Substitutions in a helical minibinder against a bacterial LuxR-type protein

The target was a bacterial protein containing an HTH LuxR-type domain, with the sequence: MSGSEGTEPRELVRRTLAGDAAAFAELVRRFEGAALRLALRITGDRSEAEDAVQEAFLRAYRSLARFDPERPFGPWLLKIAANRALTRASRRRAERPLEEAAGVPDSAPGPESALAAQEDLARLRAAMTRLQPGERAVLSLHYEEGLPLTGVAGILGLTENAAKVRLFRARQSLLALLSAGGTR

The starting design was a three-helix minibinder of 66 residues: MADSVERLLQAPEGDSPDEVARAFLRNMERIVARSRADPDTDPESLRADERLLAEIERLLRRFRRR

Structure prediction before any mutation:
Amino acid sequence: MSGSEGTEPRELVRRTLAGDAAAFAELVRRFEGAALRLALRITGDRSEAEDAVQEAFLRAYRSLARFDPERPFGPWLLKIAANRALTRASRRRAERPLEEAAGVPDSAPGPESALAAQEDLARLRAAMTRLQPGERAVLSLHYEEGLPLTGVAGILGLTENAAKVRLFRARQSLLALLSAGGTR
Amino acid sequence: MADSVERLLQAPEGDSPDEVARAFLRNMERIVARSRADPDTDPESLRADERLLAEIERLLRRFRRR
Repeated sequence: MSGSEGTEPRELVRRTLAGDAAAFAELVRRFEGAALRLALRITGDRSEAEDAVQEAFLRAYRSLARFDPERPFGPWLLKIAANRALTRASRRRAERPLEEAAGVPDSAPGPESALAAQEDLARLRAAMTRLQPGERAVLSLHYEEGLPLTGVAGILGLTENAAKVRLFRARQSLLALLSAGGTR
Repeated sequence: MADSVERLLQAPEGDSPDEVARAFLRNMERIVARSRADPDTDPESLRADERLLAEIERLLRRFRRR
């Protein structure tokens, strides 16, 4: 079993702790895509998401001796990535709140009929970027990724009740932003 | 939790804005349908999902065709 996709993450963790750097590289290869996708949903910005993922794997490597190998590695890593993404998103929002609302990339301009359809999608995207980072995170993971709320809670480090409350508030916030977006 | 990690692991490359919006609507519709069928669903939560879906559908008129 020489580093194949079939190798259990638990075994890769054990090999990493024993000094096998290739085992950790395999953990990175296996989980970096999921971590980046998660961080993108939270930050809404690729540069911040990439930085959050890089920090997450560095923290995971440094903390690996304290990781309980009887627990699943994926959920543990993704929780670290979520925390780093939330911290970065919160700092960015505190520093540049007006630019965060304008930071959604414009779709390519097109004919007027295609432009109308793109403007509708842009309204949803703009509303999502104007949410508080924790609210954006629960909405994105639950609705954009389709994750069950129990999984969202686990990734974000919330109790199930806290996740329910945050989702309820996040839905209200999104609905208010969509309704108030100059048409209410 | 392991199911949610697996979904993230199976997700394809990057997302276009259109793909994200379509996924949002598709997943909302699926969640609403499942919630209606589940007797343990909190009725206030279901109504909130239904209102949000209706508002998003109204905003994104073309999407209802797909």

The site was largely helical. The binder's first helix lay against target A34, R37 and L147, its second along L121 and the stretch from H142 to G146, and its third against R171, L174, L175 and L178. All structures and binding effects described here were computed, not measured. Each design was compared with the working design, the best obtained up to that point.

The first design, M28F, replaced a methionine in the binder's second helix that rested on target Y143. Relative to the working design, predicted affinity was lowered. No reliable bound arrangement emerged, possibly because a rigid ring could not fit where the flexible methionine had.

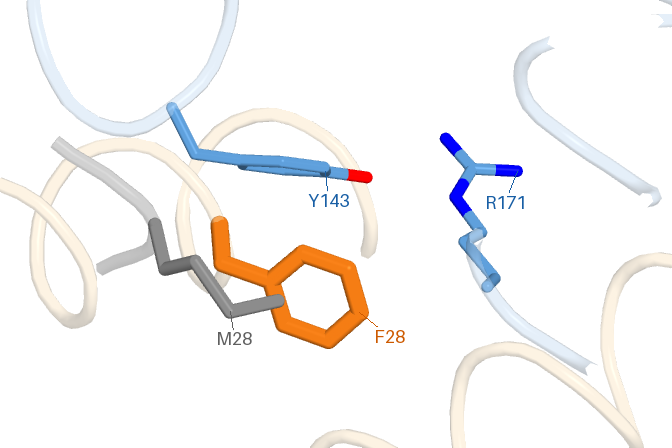
M28F beside target Y143 and R171, with the old side chain gray, the new one orange and target residues blue. Throughout, dashed lines are the polar contacts of just the one model drawn; the text follows the consensus of the predictions, so the two can differ.

L8A shortened a first-helix leucine that lay among target A34, R37, E145 and L147. It appeared to impair modelled binding. The complex could not be placed with confidence; a methyl group presumably left too much of the leucine's space empty.

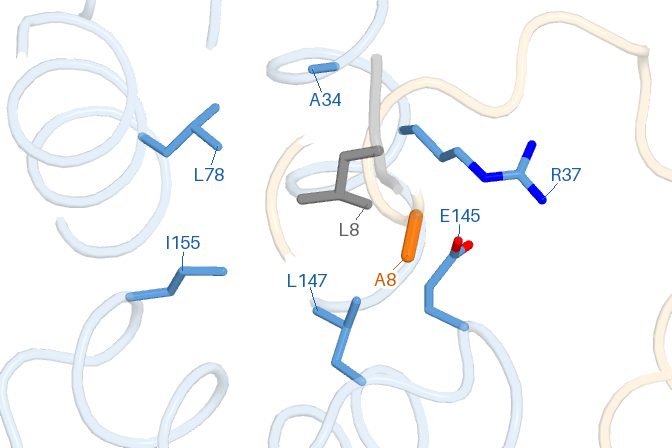
L8A laid onto the earlier design's pose, with target A34, R37, E145 and L147.

L8S put a small polar residue in place of the same leucine. Our model estimated that it diminished binding. Again the bound structure was uncertain, and together the two substitutions suggested a need for nonpolar bulk here.

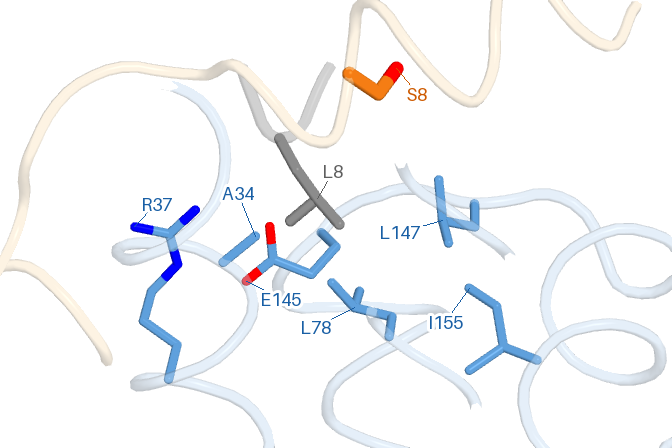
L8S among target A34, R37, E145 and L147.

S45D altered a third-helix serine that hydrogen-bonded to target R171. The computed verdict was no appreciable difference. The aspartate formed a salt bridge with R171, while binder L8 lost contact with target A34 and binder D18 with target L121. One polar link to the arginine may simply have stood in for another.

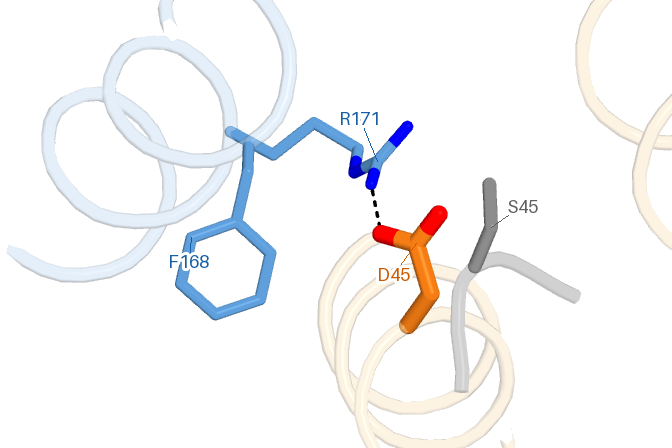
S45D near target F168 and R171.

In L60M, the third-helix leucine lying against target D120 and L121 became methionine. Predicted binding persisted essentially unchanged. The methionine only grazed L121, suggesting that close packing here contributed little.

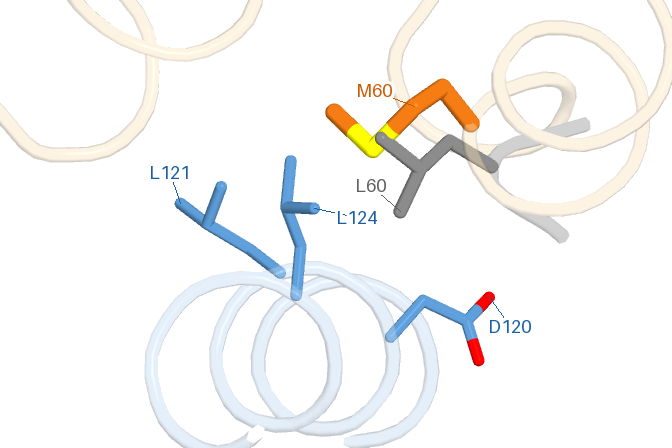
L60M near target D120, L121 and L124.

F24Q removed a second-helix phenylalanine that nestled against target M128, Y143 and E144. In short, worse binding was expected. No dependable complex was obtained. A polar, flexible glutamine was probably a poor replacement for a broad ring against methionine and tyrosine side chains.

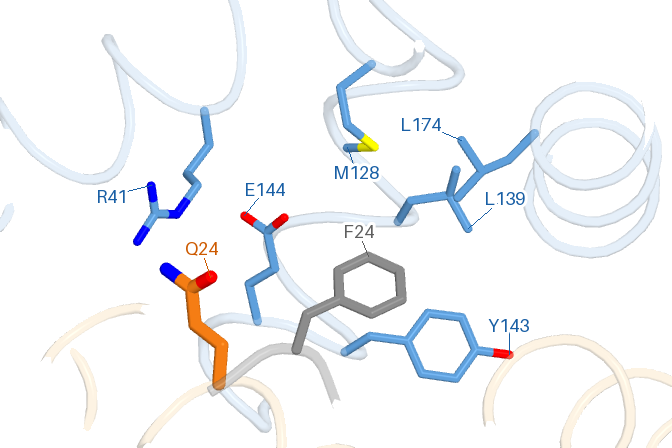
F24Q with target residues including M128, Y143 and E144.

D18N took the charge from a second-helix aspartate that touched target L121. Predicted affinity was neither clearly raised nor lowered. The asparagine made only marginal contact with L121, and the charge seemed dispensable in this setting.

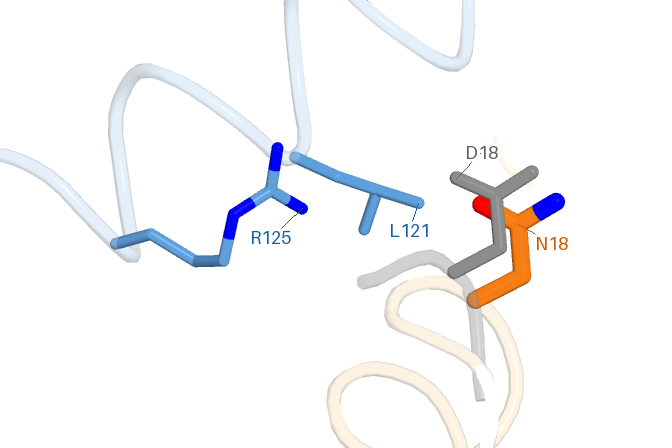
D18N near target L121 and R125.

M28W exchanged the methionine on target Y143 for tryptophan. In the calculations it appeared to weaken binding. As with phenylalanine, the binder's placement was uncertain, reinforcing the inference that this space did not accommodate an aromatic ring.

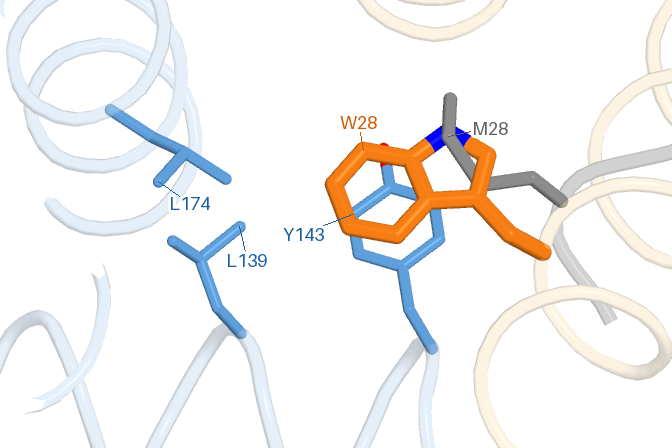
M28W with target L139, Y143 and L174.

N27I replaced a second-helix asparagine that hydrogen-bonded to the backbone of target Y143 and E144 and lay against Y143 and G146. Our model estimated that binding declined. It gave no trustworthy bound structure, but isoleucine has no side-chain donor or acceptor and would likely have left those backbone groups without a partner.

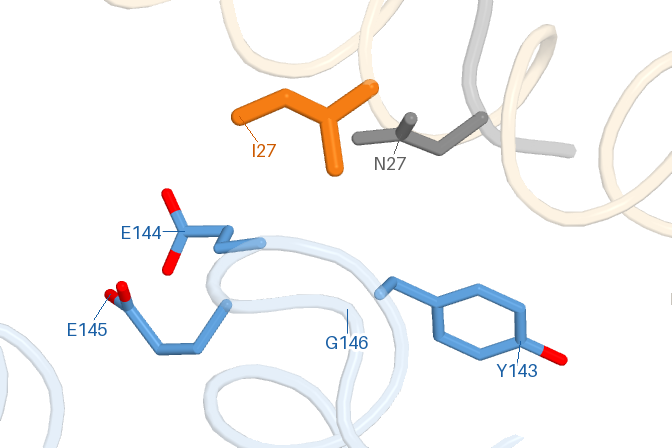
N27I beside target Y143, E144, E145 and G146.

S45L traded the serine's hydrogen bond to target R171 for a nonpolar side chain. The prediction was a tie with the working design. The leucine settled against target F168, while binder L8 lost contact with target R37. The new packing may have roughly compensated for what was given up.

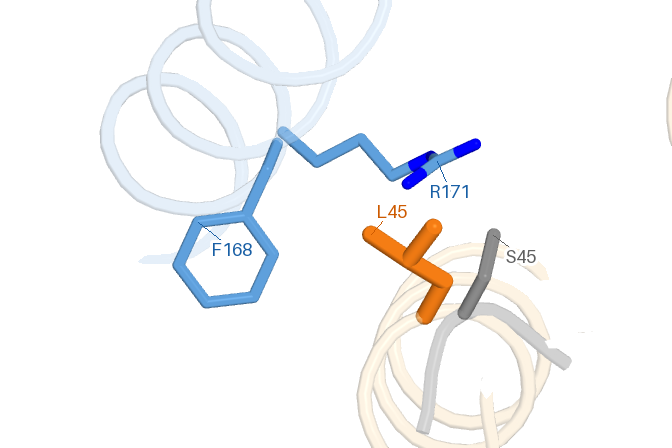
S45L near target F168 and R171.

D49W changed a third-helix aspartate that hydrogen-bonded to target Y143 and lay against R171, with which it formed a salt bridge. For this variant, modelled binding deteriorated. The complex was poorly defined. Tryptophan removed the charge and added considerable bulk, and either could have disrupted the link between these target residues.

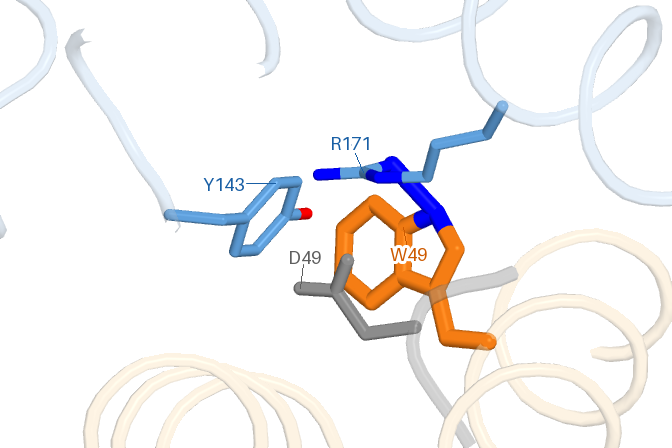
D49W with target Y143 and R171.

A48G removed the methyl group by which this third-helix position touched target R171. The expected result was little change in binding. Glycine scarcely reached R171, and binder D18 lost its contact with target L121. The methyl had apparently been worth little.

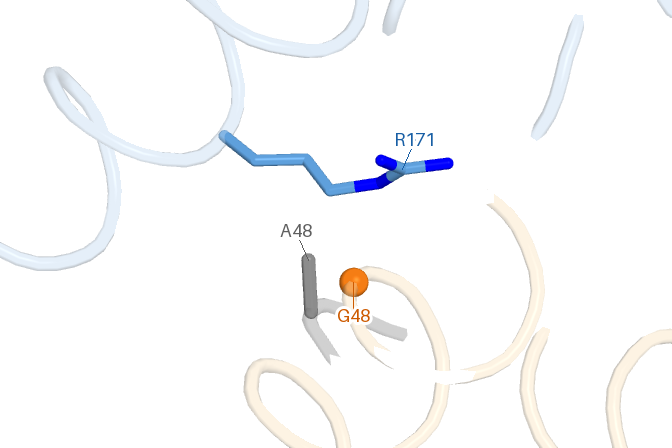
A48G beside target R171.

S4D introduced a charge at a first-helix serine that rested on target L147. Predicted affinity stayed about level. The aspartate lay against target P148 and G151 and hydrogen-bonded to the G151 backbone. Binder L8, however, lost target A34 and R37, and binder D18 lost L121, so gains and losses may have cancelled.

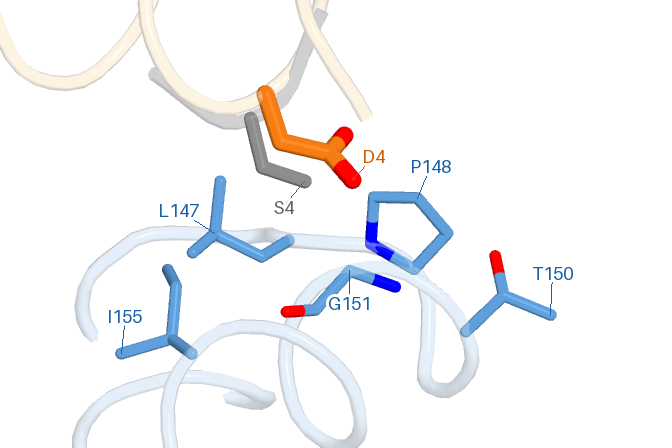
S4D near target L147, P148 and G151.

E44A trimmed a third-helix glutamate that just brushed target F168. It appeared to have no real effect on computed binding. The alanine had no consistent target partner, and binder N27 lost its hydrogen bond to the backbone of target E144. Neither contact seemed essential, and the starting sequence remained the working design.

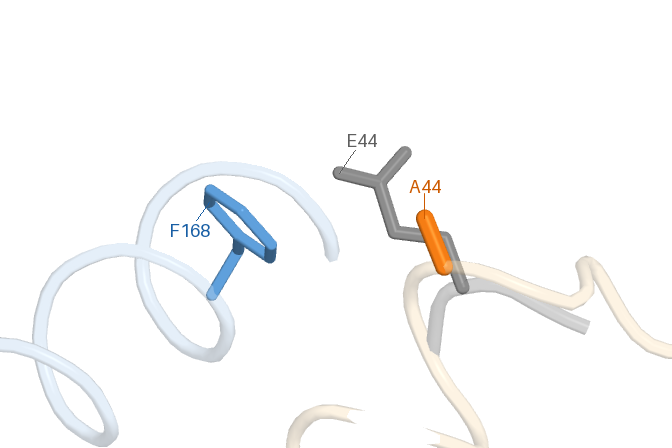
E44A near target F168.

S45Y placed tyrosine at the serine that hydrogen-bonded to target R171. Our model estimated that it boosted binding, and it became the working design. The tyrosine lay against target K164, F168 and R171 and hydrogen-bonded to the backbone of K164 and V165. Elsewhere, binder R51 gained contact with target L175 and binder L59 with D120, while binder D18 lost L121. Aspartate and leucine had each offered either a polar link or packing; tyrosine probably did better by supplying both, with the reach to meet the target backbone.

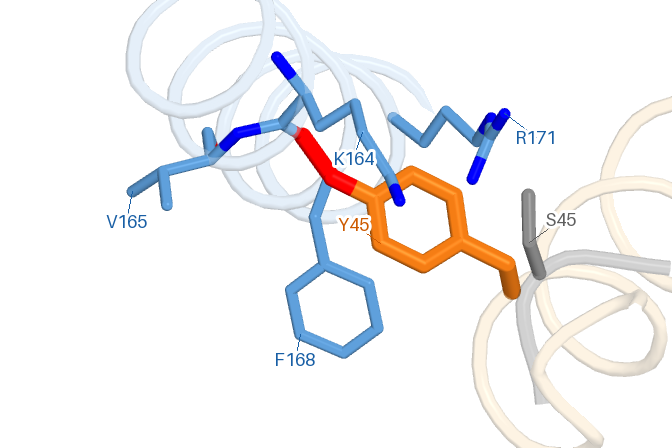
S45Y with target K164, V165, F168 and R171.

D15Y, made with Y45 in place, replaced an aspartate in the loop after the binder's first helix that formed salt bridges with target R37 and R41. The computed verdict was worse binding. The tyrosine hardly met R41, and a new contact between binder R62 and target A116 evidently did not compensate. The neighboring arginines seemed to favor a negative partner.

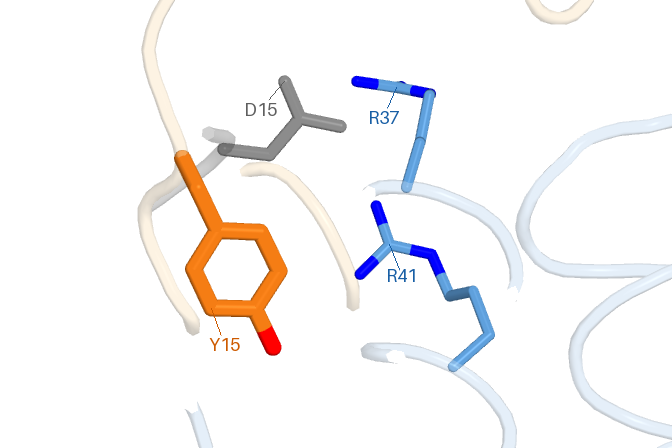
D15Y near target R37 and R41.

S4N, also in the Y45 design, changed the serine on target L147 to asparagine. Predicted binding fell, and no convincing bound arrangement was found. The contacts did not explain why, since the similarly sized aspartate had been tolerated, although that was before Y45 was introduced.

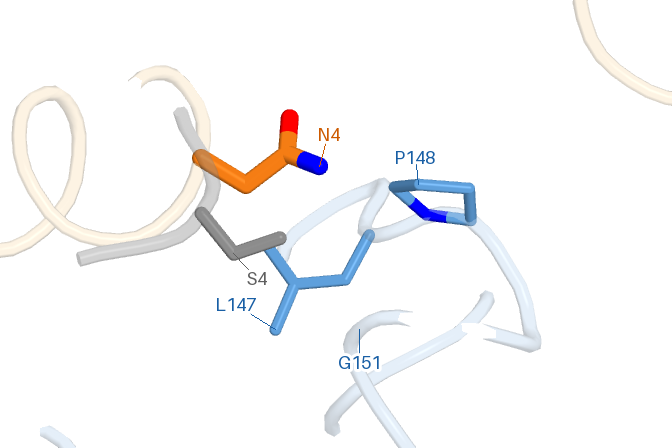
S4N near target L147, P148 and G151.

A48N enlarged the third-helix alanine, which in the Y45 design rested on target F168. In short, far better binding was expected, and this became the working design. The asparagine lay against target F168 and R171, hydrogen-bonding to the F168 backbone and to R171. Binder D18 gained a hydrogen bond to target Q118, binder L60 and R62 gained contacts with target L121 and A116 respectively, and binder L59 lost D120. An amide can both donate and accept hydrogen bonds, which neither the alanine nor the glycine side chain could do. One helical turn from Y45, it plausibly anchored the third helix more firmly, though it was never tested without the tyrosine.

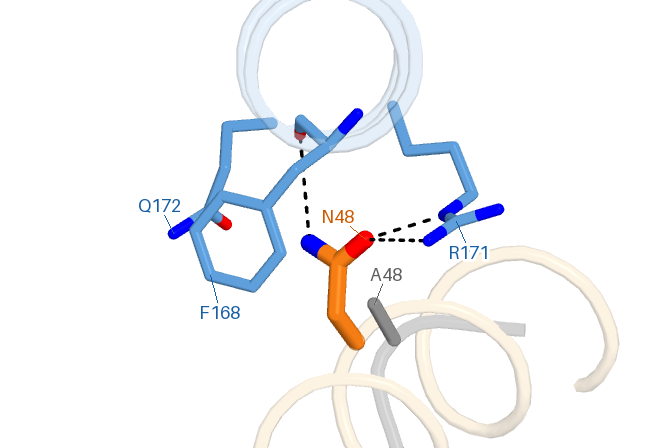
A48N with target F168, R171 and Q172.

The best design overall was S45Y+A48N, predicted to bind far better than the starting design and modelled with a confident interface: MADSVERLLQAPEGDSPDEVARAFLRNMERIVARSRADPDTDPEYLRNDERLLAEIERLLRRFRRR

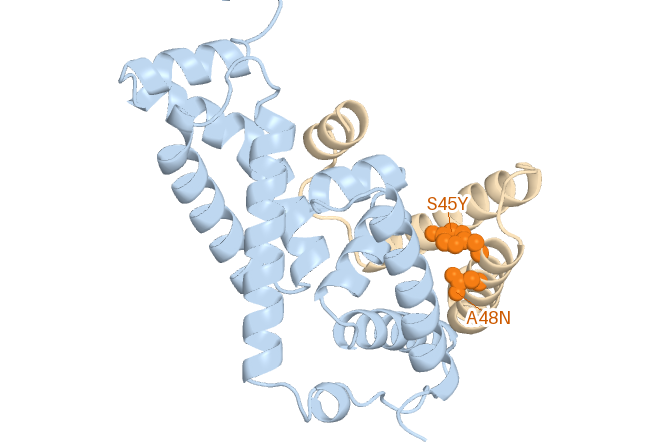
The final complex, with the target pale blue, the binder pale orange and the side chains that differ from the start as orange spheres.

The predictions favored a binder that combined packing with hydrogen bonding along the target helix bearing K164, F168 and R171. Tyrosine at binder position 45 and asparagine at 48 each lay against target side chains while bonding to the backbone. Beside them, aspartate at 49 linked target Y143 and R171. A salt bridge or a nonpolar contact alone at 45 brought no predicted gain.

Across the rest of the interface, the predictions favored keeping the bulky nonpolar binder L8 against target A34 and R37, the aromatic F24 and flexible M28 against target Y143, the N27 amide at the Y143 backbone, and the acidic D15 facing target R37 and R41. The changes to avoid were small residues at 8, glutamine at 24, isoleucine at 27, aromatic rings at 28 or in place of the aspartates at 15 and 49, and, for reasons that remained unclear, asparagine at 4. Binder positions 18, 44 and 60 each accepted the one substitution tried with little predicted effect.